Designing a minibinder for a Sphingomonas hydroxylase domain protein

The surface this binder covers is made mostly of loops, with short stretches of helix, and it mixes exposed nonpolar side chains with polar and acidic ones. It belongs to an aspartyl/asparaginyl/proline hydroxylase domain-containing protein from Sphingomonas.

Target sequence: MRLPLAFDPAPLVADVEALERGDWTEHFVKQNYDGEWSALPLRAQAGVSHPIQLIYAAPGVTEFVDTVWRARMPGVSAVIDAFACPIRSARLMRLAAGSVIKEHEDLDLDVADGFARIHVPIVTNADVDFRLNGARVAMAPGEAWYLRLADPHSVTNAGNTARVHLVIDLVVNDWLLRQLAG

Starting binder, 91 residues: SRAARLRLLRRQLIMFRILFDGLRPLFDPDDPEFVEMLVILMRNLYKNPGEPFSEQDEAMIRELLKDKEAFYDYADGFLQRAMEKVEAESQ

Computed backbone of the complex, before any changes:
């Protein structure tokens, strides 16, 4: 579901283009993908320091803090700030050219428990194929999407450039429910 | 409701198993930050069924973390017992 929010992709692209290869942390659940799938954390669970813990949160974690990247990425931070609800985590997710995220379900994203995951594409290409419940979802840079990722989903990047999304985990409130209804 | 709480607990235990399985090939007892990551993960796992995590529990976990097989035997057993308890209460 596309939200009634739209963002200028230029500042977001500028933030991403300033990043270096070593700034990204490779996703550790190797059986879920082929190729290269990595993350950069803007907001992560509190009290941890290992790079892997900054791109994932243990079930039941309720305390989150901004990372050093939050202040260094003003375009991305402005998008995060546009959501008038509590933010759990926020991260950039990069899927390299020729890579596949295999079909899976995100069990920690149940709206019945008051959580929602938002995707904002920053860099993408026409050969990215995102499937949710077997149906293709076409997302463009600067759009904001609510996706029920507790349902089966997969991503293929058959293009020759990387795909980068801002991924924001939210606590559902009345403001977000109004965005979802609109 | 009790049913909704048990469904949430079950999903959380499945997520813990995924996390432990994904970290298993990366196990590094000589990396202090990796050791701390697993201690924190075990602490959160104990809280999932509402068990206290004492200083004695932490000391035992740190001792187990010196031996990958010993640690994972314990963690797998903990997860199995926790899941069996949830399934029994769901009947």
């Amino acid at each position: 579901m596309r939200l009634p929010l739209a963002f200028d992709p230029a500042p977001l692209v500028a933030d991403v283009e300033a990043l270096e290869r070593g700034d990204w942390t490779e996703h550790f659940v190797k059986q879920n993908y082929d190729g290269e799938w990595s993350a950069l954390p803007l907001r992560a669970q509190a009290g941890v320091s290992h790079p892997i813990q900054l791109i994932y949160a243990a079930p039941g974690v309720t305390e989150f803090v901004d990372t050093v990247w939050r202040a260094r990425m003003p375009g991305v931070s402005a998008v995060i700030d546009a959501f008038a609800c509590p933010i759990r985590s926020a991260r950039l997710m990069r899927l390299a050219a020729g890579s596949v995220i295999k079909e899976h379900e995100d069990l920690d994203l149940d709206v019945a428990d008051g959580f929602a995951r938002i995707h904002v594409p920053i860099v993408t290409n026409a050969d990215v194929d995102f499937r949710l419940n077997g149906a293709r979802v076409a997302m463009a840079p600067g759009e904001a999407w609510y996706l029920r990722l507790a349902d089966p989903h997969s991503v293929t990047n058959a293009g020759n450039t990387a795909r980068v999304h801002l991924v924001i985990d939210l606590v559902v409130n009345d403001w977000l429910l109004r965005q979802l209804a609109g | 409701s009790r049913a909704a709480r048990l469904r949430l607990l079950r999903r959380q235990l499945i997520m813990f198993r995924i996390l432990f399985d994904g970290l298993r090939p990366l196990f590094d007892p000589d990396d202090p930050e990796f050791v701390e990551m697993l201690v924190i993960l075990m602490r959160n796992l104990y809280k999932n069924p509402g068990e206290p995590f004492s200083e004695q529990d932490e000391a035992m976990i740190r001792e187990l973390l010196k031996d990958k097989e010993a640690f994972y035997d314990y963690a797998d057993g903990f997860l199995q017992r926790a899941m069996e308890k949830v399934e029994a209460e769901s009947q």

The binder meets the target through its first two helices. Each candidate makes changes to the best design so far and is compared with it. All structures and binding effects are computed rather than measured, so they may be mistaken.

Problem: Is I14R+M37S likely to be harmful to binding?

Solution: Yes, likely very harmful. In the starting binder, Ile14 on helix 1 rests against target Leu107, and Met37 on helix 2 lies against target His50, Ile52 and Gln53. The candidate cannot be placed reliably, so its contacts are unknown. Adding a charge at one nonpolar contact and shortening the side chain at another plausibly loosens both helices.

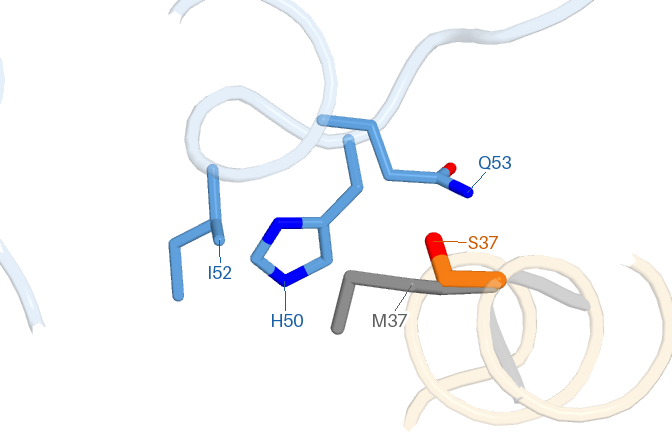
M37S laid onto the earlier pose, with the old side chain gray, the new one orange, and target His50, Ile52 and Gln53 blue. Throughout, dashed lines are the polar contacts of just the one model drawn; a bond that most other predictions lack is treated as absent in the text.

Problem: Could you say whether L8H+I14V is predicted to be favourable for binding?

Solution: No, it is predicted to be strongly unfavourable. On helix 1, binder Leu8 sits against target Asp113, whereas histidine only grazes target Asp108. Binder Val14 still reaches target Leu107 with a smaller side chain. Reduced packing may contribute, but these modest differences do not fully explain so large a loss.

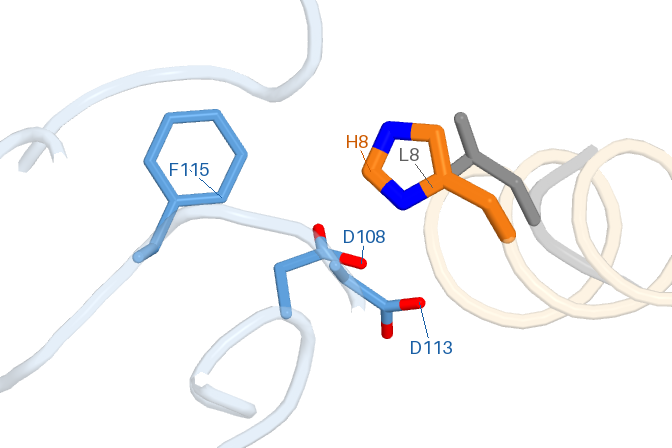
L8H with target Asp108, Asp113 and Phe115.

Problem: Up, down, or flat: predicted binding after L8F+L23M?

Solution: Far down. Binder Leu8 meets target Asp113, while Leu23, at the other end of helix 1, nestles against target Phe28 and Ile52. No dependable binding arrangement emerges for the candidate. Both replacements are hydrophobic, which suggests that shape matters as well as greasiness at one or both positions.

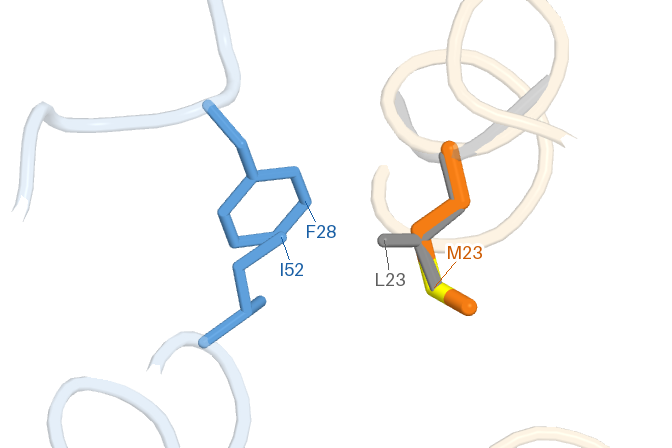
L23M laid onto the earlier pose, with target Phe28 and Ile52.

Problem: Is Q12E+L23N+E33D+F34L expected to enhance or reduce affinity?

Solution: It is expected to reduce it greatly. Beforehand, binder Gln12 touches target Pro59, and binder Leu23 covers target Phe28 and Ile52. On helix 2, binder Glu33 brushes target Ser49 and His50, and binder Phe34 leans on that histidine. The new complex is too uncertain to read. A polar asparagine facing a hydrophobic patch is a plausible cause, though it cannot be separated from the other changes.

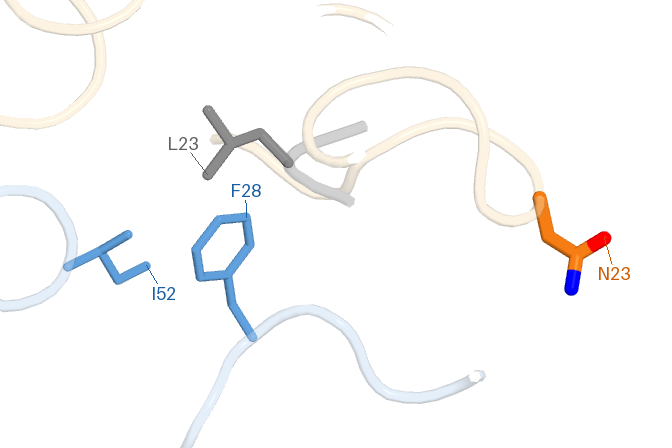
L23N laid onto the earlier pose, with target Phe28 and Ile52.

Problem: Is N48S+D67S predicted to make this a weaker binder?

Solution: Yes, the prediction is much weaker. Binder Asn48 and Asp67 lie in loops and make no lasting contact with the target. Afterwards, binder Ser48 just skims target Pro59, and binder Ser67 still has no partner. The contacts do not explain this result.

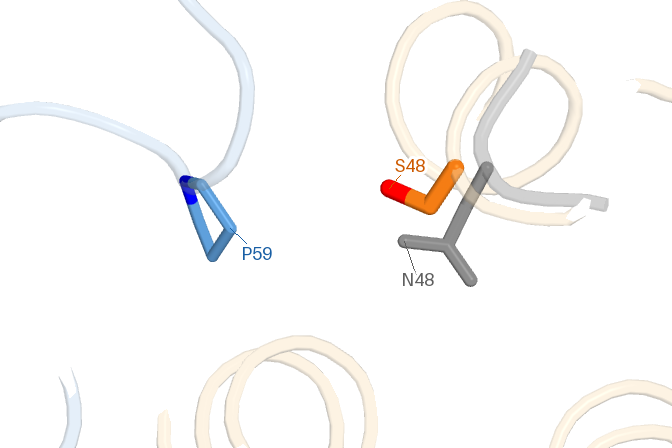
N48S with target Pro59.

Problem: Is A4K+N44Q likely to harm binding?

Solution: No, it is likely beneficial, and this candidate becomes the best design so far. Binder Asn44 on helix 2 touches target Ala58. Glutamine keeps that contact and adds a hydrogen bond to target Gln45, probably because its amide reaches one carbon farther. The unchanged binder Asn48 also gains a hydrogen bond to the backbone of target Pro59. Binder position 4, on helix 1, has no steady contact as alanine or lysine, so the contacts point toward position 44 without isolating its effect.

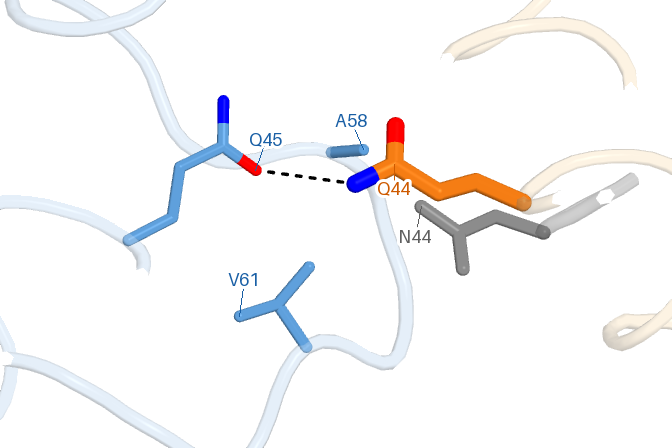
N44Q with target Gln45, Ala58 and Val61.

Problem: Would M15E+R17Q+E33G+M60K be predicted to favour binding?

Solution: Yes, the prediction is favourable, and all four changes are carried forward. Binder Met15 on helix 1 lies against target Pro59, Leu107 and Asp108. Glutamate keeps the proline contact and hydrogen-bonds to target Tyr56, which may offset its nearness to the negative charge of target Asp108. Binder position 33 still only brushes target His50, while binder positions 17 and 60 have no steady target partner before or after.

Elsewhere, binder Arg7 gains a salt bridge to target Asp113, and binder Gln44 trades its bond with target Gln45 for hydrogen bonds to the backbone of target Pro59 and Gly60. Binder Phe16 loses touch with target Ala58. The benefit may come from this wider rearrangement, and no single change can claim it.

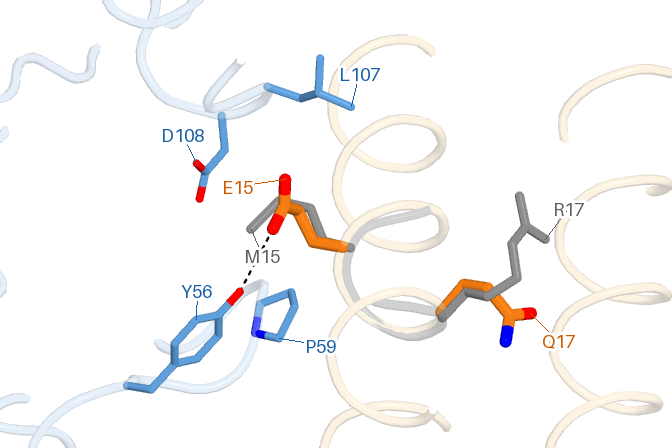
M15E+R17Q with target Tyr56, Pro59, Leu107 and Asp108.

Problem: Does modelled binding go up, go down or stay flat after S1N+L19I?

Solution: It goes up, and both changes are kept. Binder Leu19 on helix 1 contacts target Phe28 and Tyr56. Isoleucine holds both and also reaches target Pro59, while neighbouring binder Ile18 settles against target Val29. Branching closer to the backbone may fit this nonpolar surface better. The accompanying change at the binder's N-terminus makes no lasting contact, though an indirect effect is possible.

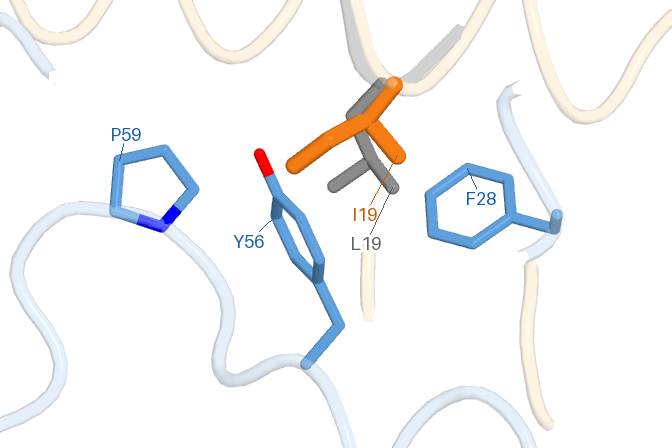
L19I with target Phe28, Tyr56 and Pro59.

Problem: Is R11M+I14P expected to be affinity-enhancing or affinity-reducing?

Solution: Expected to be reducing. Binder Arg11 on helix 1 lies along target Leu107 and forms a salt bridge with target Asp113, and uncharged methionine preserves only the packing. Proline at binder position 14 gives up isoleucine's contact with target Leu107 and, lacking a backbone NH, may distort the helix. A new contact between binder Leu41 and target Ala58 apparently does not compensate.

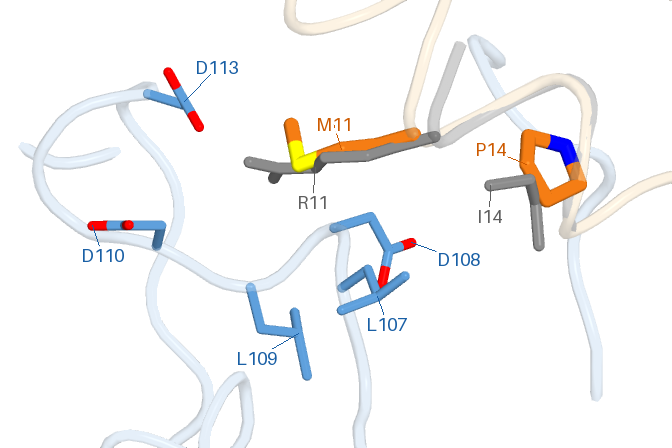
R11M+I14P with target Leu107, Asp108, Leu109, Asp110 and Asp113.

Problem: Does Q12L+G22Y+M37W+Q44R weaken predicted binding?

Solution: Yes, predicted binding is far weaker. In the best design so far, binder Gln12 touches target Pro59, and binder Gly22 grazes target Phe28. Binder Met37 fits against target His50, Ile52 and Gln53, with a backbone hydrogen bond to the last. Binder Gln44 contacts target Ala58 and Val61 and bonds to the backbone between them. The candidate has no trustworthy placement. Tyrosine, tryptophan and arginine all add bulk, so crowding is a reasonable guess.

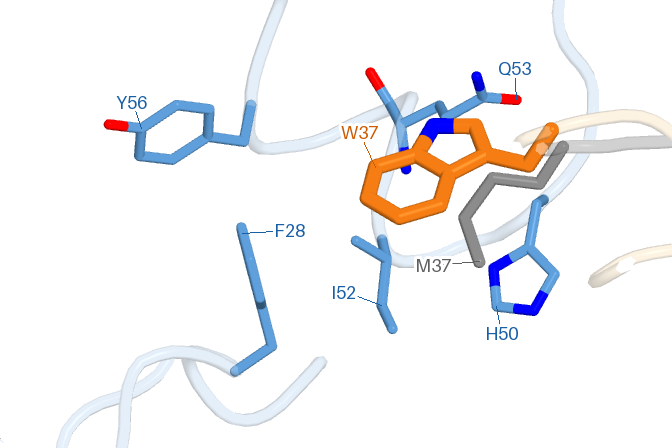
M37W laid onto the earlier pose, with target Phe28, His50, Ile52, Gln53 and Tyr56.

Problem: Is E15D+I19L+L23S+I40V likely to be harmful to binding?

Solution: Yes, likely harmful by a wide margin. Binder Asp15 loses glutamate's hydrogen bond to target Tyr56 and sits near the like charge of target Asp108. Binder Ser23 lets go of target Ile52 and hardly reaches target Phe28. On helix 2, binder Val40 loses isoleucine's contact with target Val48 and only skims target Gln53. Binder Leu19 keeps the same partners as isoleucine.

The binder also shifts, costing its Met37 the contact with target His50 and the bond to target Gln53, and its Gln44 the bond to target Pro59. Shortening several side chains together probably leaves too little to hold it in place.

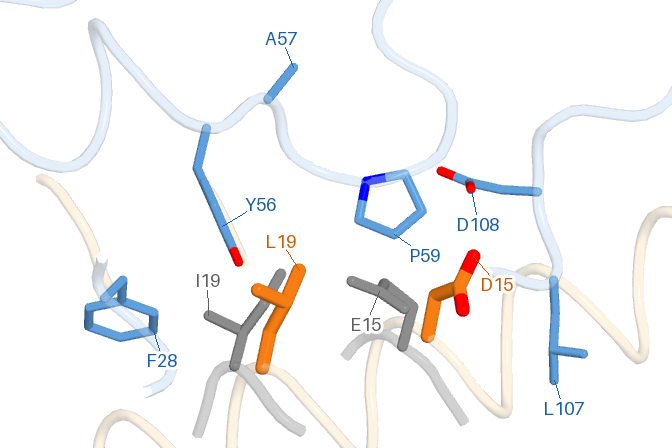
E15D+I19L with target Phe28, Tyr56, Ala57, Pro59, Leu107 and Asp108.

Problem: Could you say whether R11Q+F16H is favourable for predicted binding?

Solution: No, it is predicted to be unfavourable. Binder Gln11 stays against target Leu107 but loses the salt bridge to target Asp113, as methionine does, which suggests that the positive charge matters. On helix 1, binder His16 retains phenylalanine's contact with target Pro59. Binder Glu15 loses its bond to target Tyr56 and lies near target Asp108, while binder Gln44 switches from the target backbone to target Gln45. An added contact between binder Leu8 and target Asp113 seems too little to make up the difference.

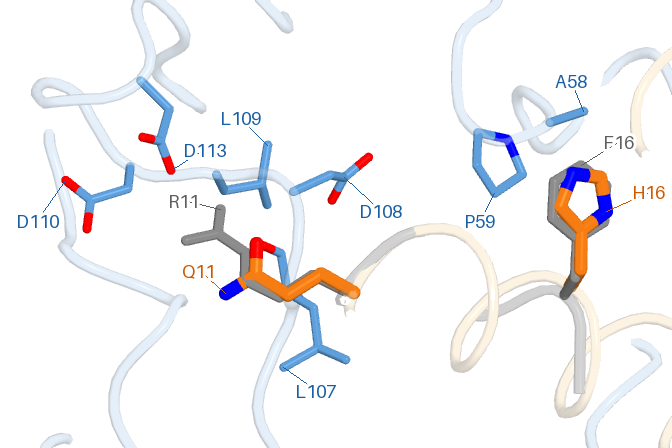
R11Q+F16H with target Ala58, Pro59, Leu107 through Asp110, and Asp113.

Problem: Up, down, or flat: computed binding after G33H+M37Y?

Solution: Down. Where glycine only brushes target His50, binder His33 rests against it and target Ser49, hydrogen-bonding to the serine. Binder Phe34 and Leu41 gain contacts with target His50 and Ala58, respectively. Binder Tyr37 keeps methionine's packing partners but loses the backbone hydrogen bond to target Gln53. The contacts do not clearly explain the decline, though a rigid ring may fit here less comfortably than flexible methionine.

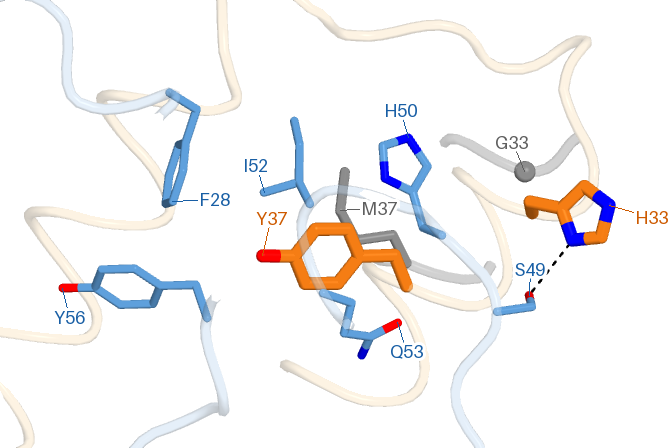
G33H+M37Y with target Phe28, Ser49, His50, Ile52, Gln53 and Tyr56.

Problem: Is R7K+I40L expected to raise or lower affinity?

Solution: It is expected to lower it. On helix 1, binder Lys7 keeps arginine's charge but not its salt bridge to target Asp113. Binder Leu40 only grazes target Gly47, Val48 and Gln53, where isoleucine sits firmly on the valine. The hydrogen bonds from binder Glu15 to target Tyr56 and from binder Met37 to target Gln53 also disappear, although binder Phe34 gains contact with target His50. Even conservative changes seem able to upset the geometry.

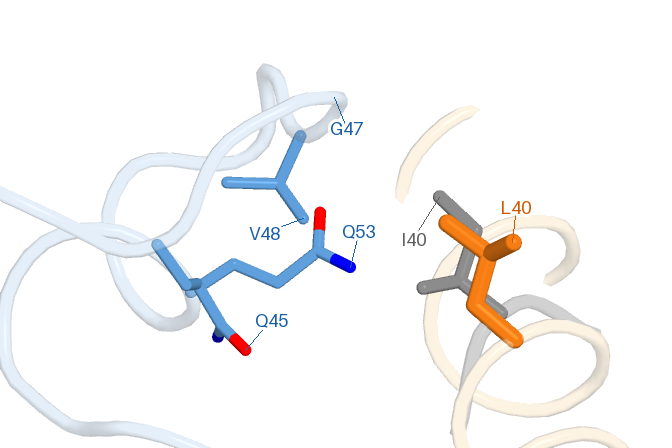
I40L with target Gln45, Gly47, Val48 and Gln53.

Problem: Is Q12Y+I40D predicted to make the binder weaker?

Solution: Yes, it is predicted to be weaker. Binder Tyr12 extends glutamine's contact with target Pro59 to target Gly60 and Asp108. Binder Asp40 hydrogen-bonds to target Gln53 but abandons target Val48, and binder Leu41 picks up target Tyr56. Binder Glu15 and Met37 again lose their hydrogen bonds. Like charges also approach, with binder Arg11 near target Arg148 and binder Glu15 near target Asp108. These costs plausibly outweigh the added contacts.

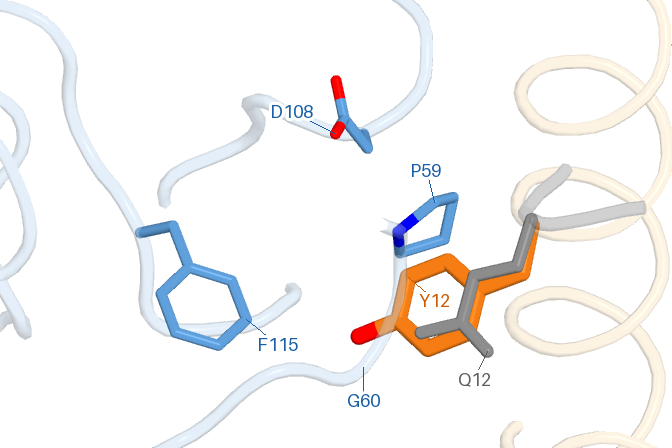
Q12Y with target Pro59, Gly60, Asp108 and Phe115.

The best design overall carries S1N+A4K+M15E+R17Q+L19I+E33G+N44Q+M60K. It is predicted to bind far better than the starting binder, and its interface is modelled with confidence.

Final binder: NRAKRLRLLRRQLIEFQIIFDGLRPLFDPDDPGFVEMLVILMRQLYKNPGEPFSEQDEAKIRELLKDKEAFYDYADGFLQRAMEKVEAESQ

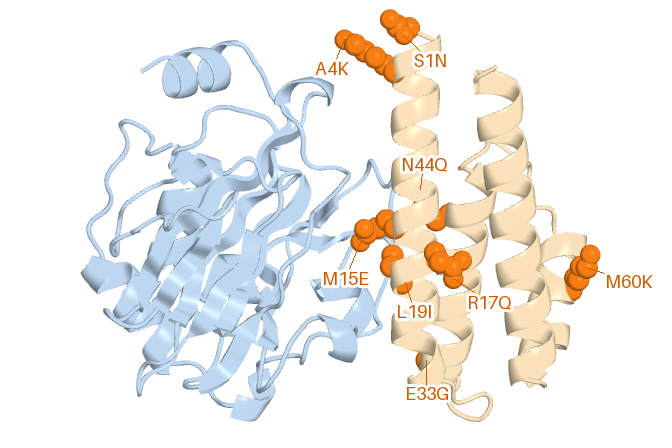
The whole final complex, with the target pale blue, the binder pale orange, and side chains that differ from the start as orange spheres.

Against this target, the predictions favour a binder with closely fitted nonpolar side chains on both helices. On helix 1, these are Ile14 against target Leu107, Ile18 against target Val29, Ile19 against target Phe28, Tyr56 and Pro59, and Leu23 against target Phe28 and Ile52. Binder Gln12 and Phe16 help cover target Pro59. On helix 2, flexible Met37 lies across target His50, Ile52 and Gln53, and branched Ile40 meets target Val48.

Around that packing, the predictions favour polar side chains with enough reach: arginines at binder positions 7 and 11 for target Asp113, glutamate at binder position 15 for target Tyr56, and glutamine at binder position 44 for the backbone of target Pro59 and Gly60.

Because every candidate combines changes, the warnings for single positions are inferences. In the binder, the predictions argue against removing the charge at 11, putting proline at 14, placing small polar residues at 23 or 37, fitting a large ring at 37, or replacing isoleucine at 40. They favour preserving the existing packing, salt bridges and hydrogen bonds over adding contacts at their expense.